# Side-chain variants of a minibinder against initiation factor IF-1

The target is bacterial translation initiation factor IF-1.

Target sequence: MASNKGTVIKEGRVVEALPSATFRIQIDGEEREIVGHLSGKMRLHYIKVLVGDKVTVEFSPYDETKGRIIKRL

Starting binder: MKIKREGYELEVTFIKDKKTGKIKLAAIDVTLPGKPPVFLGWIDLRKPGKTSIEVDEAASKEFSEEELKEFLKVVLEETKDVIEEIKKQYQ

This is the structural model for those sequences.
């Protein structure tokens, strides 16, 4: 197993909005949900994410249970 | 859970794993007057041992070292008893 700083990028659908601009996300093609927060860039541009939206999420390769939402599709 | 202080407000959101019903994470936001909330970081409640905050890289760029130290201290102080109780779920 390579120990590197690369990130993992996956797409998913927002299934629940939580306080603190965090969201439960169902990852495409997987049975798991993860929790993501809006990236600082998206917050700076006032990009809103709603239940049902398709999003791109960035994870650490060592912890894919939580991530950063980097794009609304 | 909202923590109000002079000049800012922190919000700590405890997040359950839907399958187990156990609280797995806390998400932390800070809001200064007239500005959008900034994500500070995570507490992973599944991890054994001393509670620490995984600080978000963007928060490190947004706030000074002194501001971050204050926010983290306040979060840990205000959540200590709740987190101790939550962590019993993982013993």
């Amino acid at each position: 197993m390579a120990s590197n700083k690369g990130t993992v990028i996956k797409e998913g659908r927002v299934v629940e909005a939580l306080p603190s601009a965090t969201f439960r996300i169902q990852i495409d093609g997987e049975e798991r949900e993860i929790v993501g927060h809006l990236s600082g860039k998206m917050r700076l541009h006032y990009i809103k994410v709603l239940v049902g939206d398709k999003v791109t999420v960035e994870f650490s390769p060592y912890d894919e249970t939580k991530g950063r939402i980097i794009k609304r599709l | 859970m909202k923590i109000k202080r002079e000049g800012y407000e922190l919000e700590v959101t405890f997040i359950k794993d839907k399958k187990t019903g156990k609280i797995k994470l806390a998400a932390i936001d800070v809001t200064l007057p007239g500005k959008p909330p900034v994500f500070l970081g995570w507490i992973d409640l599944r991890k054994p041992g001393k509670t620490s905050i995984e600080v978000d890289e963007a928060a490190s760029k947004e706030f000074s070292e002194e501001e971050l130290k204050e926010f983290l201290k306040v979060v840990l102080e205000e959540t200590k008893d709740v987190i101790e109780e939550i962590k019993k779920q993982y013993q």

All structures and binding effects described here are computed predictions, not measurements.

## Step 1: Pro37Glu

Following Pro37Glu, the binder is predicted to hold the target less tightly than the starting design, which is the initial reference. The binder's Pro37 lies in a loop and hydrogen-bonds through its backbone to target Arg43. Glutamate replaces that bond with a salt bridge, while binder Lys18 switches from target Glu16 to Glu33. The new charge pair may not make up for losing proline's restraint on the loop.

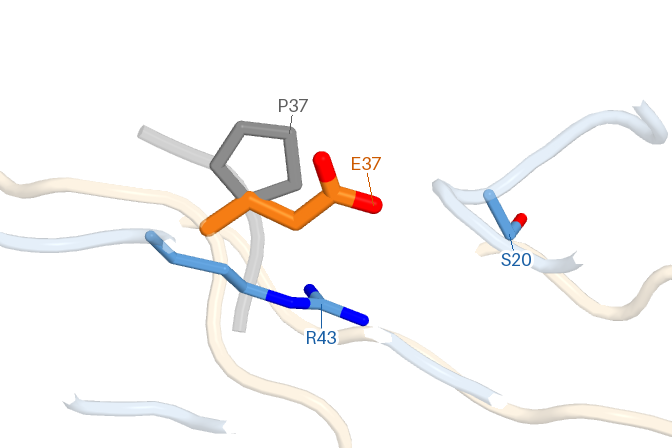
Pro37Glu beside target Ser20 and Arg43, with the old side chain in gray, the new one in orange and target residues in blue. Dashes in these pictures mark polar contacts in a single prediction; the text goes by what most predictions agree on, which may be fewer bonds.

## Step 2: Pro37Asp

For Pro37Asp, the predicted outcome is a large loss of affinity. With the shorter acid in this loop, the binder cannot be placed reliably, so contacts do not explain the result. Both acids fare worse than proline, which suggests that a negative charge near target Arg43 is no substitute for the original backbone geometry.

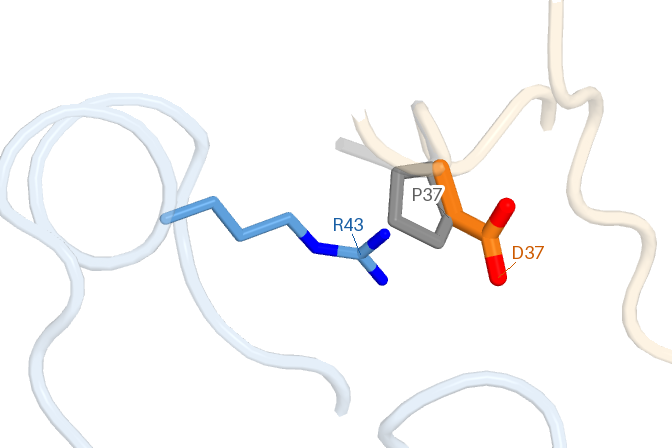
Pro37Asp laid onto the earlier design's pose, with target Arg43.

## Step 3: Lys18Phe

The Lys18Phe variant is expected to bind the target worse. In the reference, this loop lysine forms a salt bridge with target Glu16 and lies against target Arg24 despite their like charges. Phenylalanine would remove the repulsion but cannot form the bridge, plausibly a poor trade, although the variant's binding geometry is uncertain.

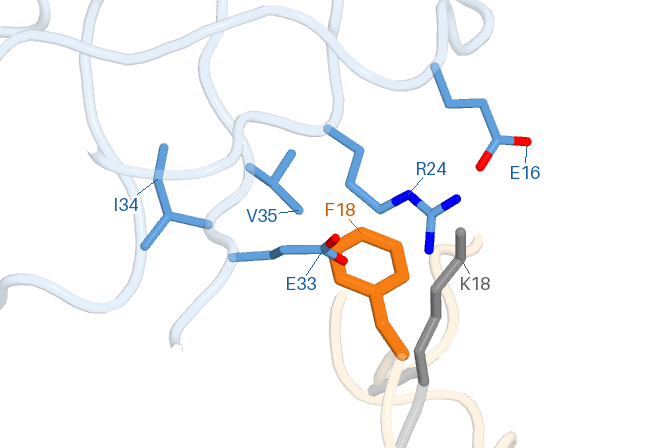
Lys18Phe with target Glu16, Arg24, Glu33, Ile34 and Val35.

## Step 4: Lys24Phe

With Lys24Phe, computed affinity is higher than that of the reference. The lysine, on the binder's third strand, only grazes target Val35, whereas phenylalanine rests against it. A broad nonpolar ring probably covers the valine better than a flexible, charged chain does. The mutation is kept, and this variant becomes the reference.

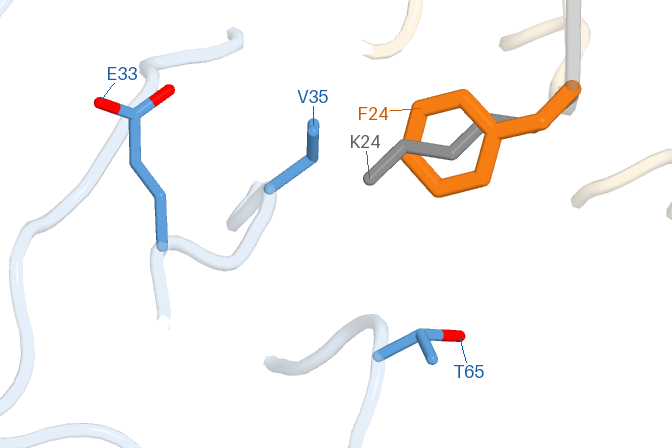
Lys24Phe with target Glu33, Val35 and Thr65.

## Step 5: Phe39Ser

Modelled in complex with the target, the Phe39Ser variant appears to be a far weaker binder. Phe39, on the binder's fourth strand, presses against target His37. Serine is small and polar and presumably leaves that surface uncovered, but there is no dependable structure of the variant to confirm this.

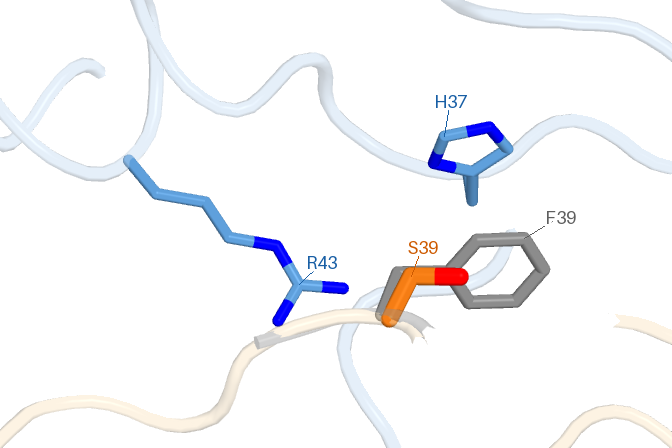
Phe39Ser laid onto the earlier design's pose, with target His37 and Arg43.

## Step 6: Phe39Ile

After Phe39Ile, the binder is predicted to bind much less tightly. It shifts on the target, and isoleucine meets target Ser20, Ala21 and Arg43 instead of His37. Binder Ile15 and Trp42 both lose target Val35, and binder Thr13 loses its hydrogen bond to target Ser20. New polar contacts from binder Asp29 and Asp56 apparently fail to compensate. Hydrophobicity alone seems insufficient at position 39.

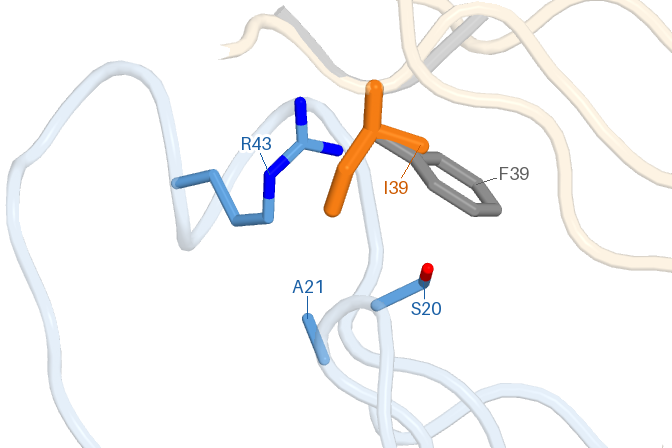
Phe39Ile with target Ser20, Ala21 and Arg43, the old binder laid onto the new pose.

## Step 7: Phe39Tyr

The prediction for Phe39Tyr is a large loss of affinity. Tyrosine retains the ring that meets target His37 and adds only a hydroxyl, yet no trustworthy bound arrangement emerges. The hydroxyl may lack room or a hydrogen-bonding partner, though the contacts cannot settle this.

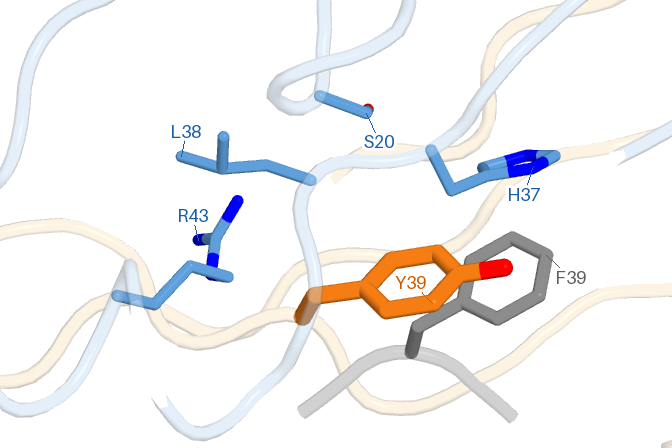
Phe39Tyr with target Ser20, His37, Leu38 and Arg43.

## Step 8: Trp42Tyr

The Trp42Tyr variant is expected to bind far worse. Trp42, also on the binder's fourth strand, spans target Val35, His37 and Lys66. Tyrosine keeps the latter two and hydrogen-bonds to both the backbone and side chain of His37, but no longer reaches Val35. The broad indole surface therefore seems to be worth more than the added hydrogen bonds.

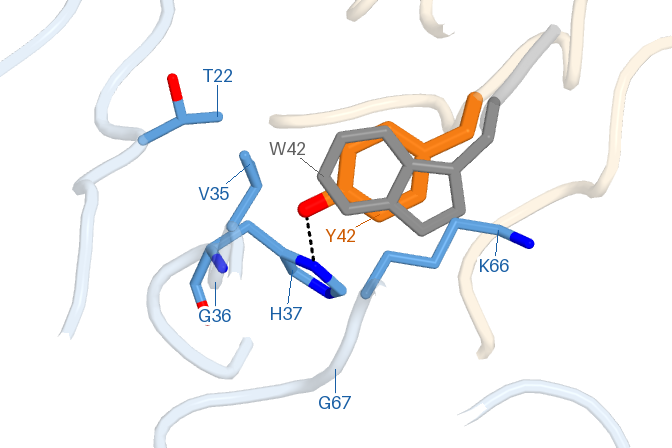
Trp42Tyr with target Thr22, Val35, Gly36, His37, Lys66 and Gly67.

## Step 9: Lys16Leu

With Lys16Leu, computed affinity is similar to that of the reference. This position on the binder's second strand hydrogen-bonds to target Arg24 through its backbone, and leucine does the same. That probably explains why the side chain matters little. The reference retains Lys16.

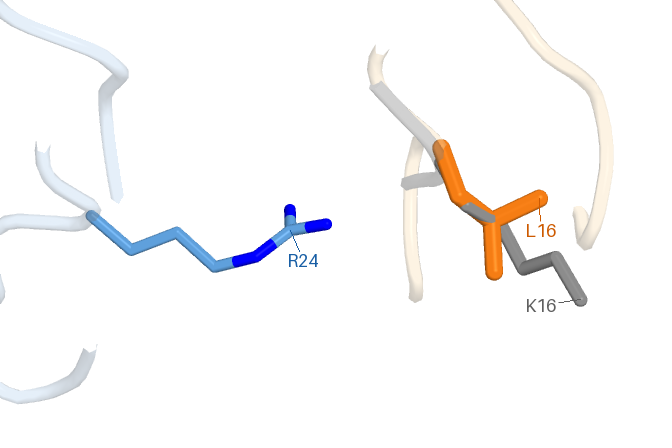
Lys16Leu with target Arg24.

## Step 10: Glu54Trp

In the modelled complex, the Glu54Trp variant appears to be a weaker binder. The binder's loop residue Glu54 forms a salt bridge with target Lys66, although it also lies near the like charge of target Asp63. Tryptophan finds no lasting contact with the target, so its bulk seems to offer nothing in exchange for the bridge.

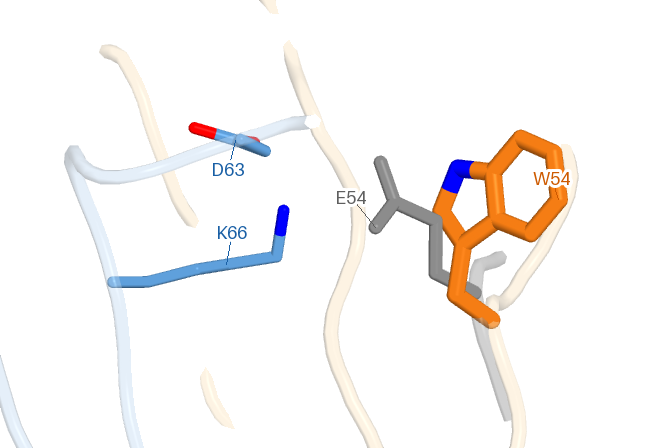
Glu54Trp with target Asp63 and Lys66.

## Step 11: Lys19Asn

Following Lys19Asn, the binder is predicted to bind about as tightly as the reference. This loop lysine only brushes target Glu31, and asparagine makes no persistent contact, so little appears to be at stake. Binder Trp42 gains contact with target Thr22 without evident benefit, and the mutation is not carried forward.

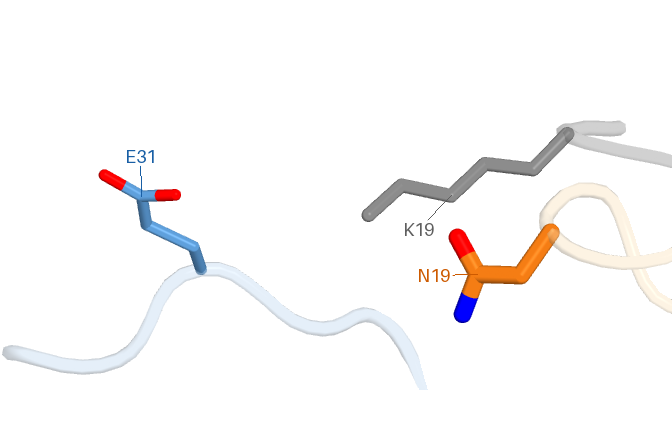
Lys19Asn with target Glu31.

## Step 12: Glu54Arg

For Glu54Arg, a large loss of affinity is predicted. Arginine could in principle pair with target Asp63, but no such bridge appears. Instead, attraction to target Lys66 gives way to a close approach of positive charges. This may be why reversing the charge costs more than removing it with tryptophan.

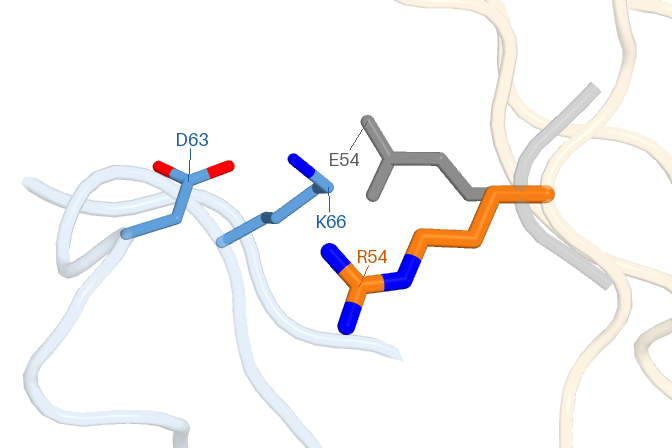
Glu54Arg with target Asp63 and Lys66.

## Step 13: Asp29Ser

The Asp29Ser variant is predicted to bind the target far better. Asp29, on the binder's third strand, touches target Ser20 and forms a salt bridge with target Arg43. Serine keeps the Ser20 contact and gives up the bridge. Binder Glu11 and Ala27 now make backbone hydrogen bonds to Ser20, and binder Lys18 adds a salt bridge to target Glu33.

A smaller, neutral side chain may let the target's Ser20 loop settle against the binder's strands. The gain comes even though binder Phe24 loses its packing with target Val35 and binder Asp56 loses its bridge to target Arg68. This variant, which also carries Lys24Phe, becomes the reference.

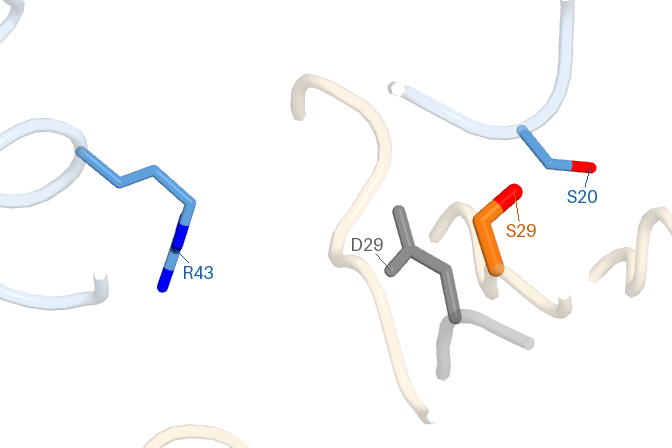
Asp29Ser with target Ser20 and Arg43.

## Step 14: Phe39Leu

With Phe39Leu, computed affinity is far lower than that of the new reference, in which binder Phe39 lies against both Thr22 and His37 of the target. Leucine retains only His37. Binder Val38 also leaves target Arg43, and binder Arg46 loses its hydrogen bond to target Thr65. Although some contacts form elsewhere, a branched aliphatic chain again seems a poor replacement for the flat ring.

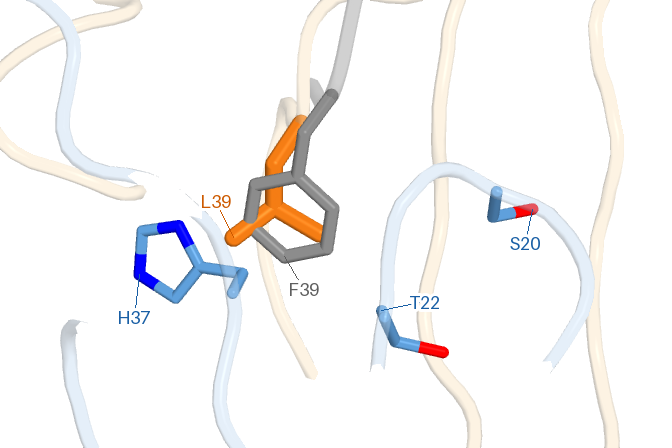
Phe39Leu with target Ser20, Thr22 and His37.

## Step 15: Phe39Trp

Modelled on the target, the Phe39Trp variant appears to be a weaker binder. The indole keeps target His37 but exchanges Thr22 for Ala21. Binder Phe24 and Leu25 regain target Val35, while binder Asp56 loses its hydrogen bond to His37. The penalty is milder than for the other replacements here, perhaps because tryptophan preserves aromatic contact while fitting less neatly than phenylalanine.

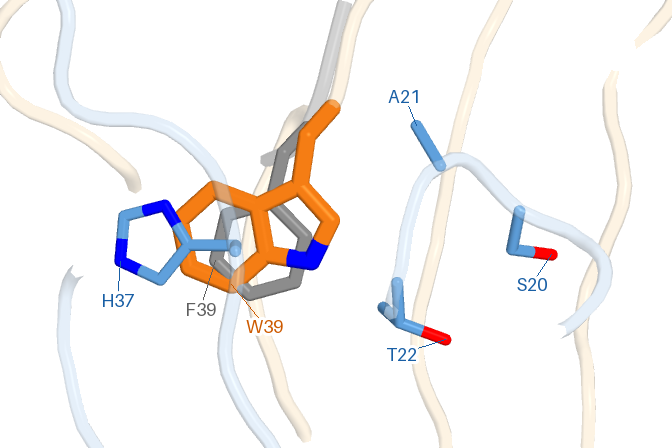
Phe39Trp with target Ser20, Ala21, Thr22 and His37.

## Step 16: Asp56Asn

After Asp56Asn, the binder is expected to bind about as tightly as the reference. The loop aspartate hydrogen-bonds to target His37, which asparagine scarcely reaches. Meanwhile, binder Pro37 regains its backbone hydrogen bond to target Arg43. The changes may offset each other, or both may matter little. The reference retains Asp56.

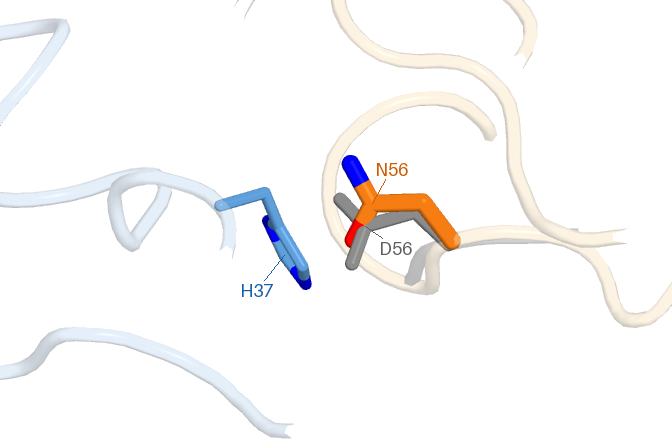
Asp56Asn with target His37.

## The design carrying Lys24Phe and Asp29Ser

The best design in the series combines Lys24Phe and Asp29Ser. Its interface is modelled with confidence, and it is predicted to bind far better than the starting design.

Final sequence: MKIKREGYELEVTFIKDKKTGKIFLAAISVTLPGKPPVFLGWIDLRKPGKTSIEVDEAASKEFSEEELKEFLKVVLEETKDVIEEIKKQYQ

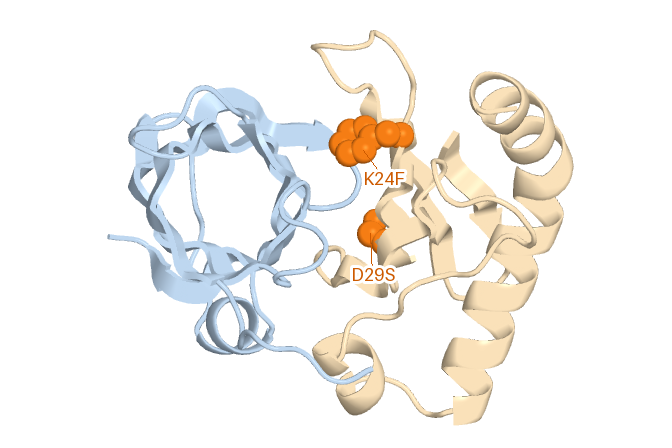
The whole final complex, with the target in pale blue, the binder in pale orange and the side chains introduced by Lys24Phe and Asp29Ser as orange spheres.

## What IF-1 wants from a binder

The predictions favor aromatic cover over the target surface formed by Thr22, Val35, Gly36, His37 and Lys66. Binder position 39 prefers phenylalanine to every smaller, aliphatic or larger aromatic residue tried, and position 42 prefers tryptophan to tyrosine. Binder Ile15 and Leu25 add nonpolar contact, though neither is varied. Phenylalanine is favored over lysine at binder position 24, but its packing with target Val35 does not persist in the final design.

Around target Ser20, the predictions favor a small, neutral serine at binder position 29, accompanied by hydrogen bonds from binder Glu11, Thr13 and Ala27. In the binder's loops, they favor Pro37, a positive Lys18 facing target Glu16 and Glu33, and a negative Glu54 facing target Lys66. Binder positions 16, 19 and 56 tolerate the single replacement tried at each.

The predictions disfavor aspartate at binder position 29, either acid at 37, a positive charge at 54, and aromatic rings in place of the charges at 18 and 54. They suggest that an added salt bridge or hydrogen bond is a poor bargain on this target when it comes at the expense of fit.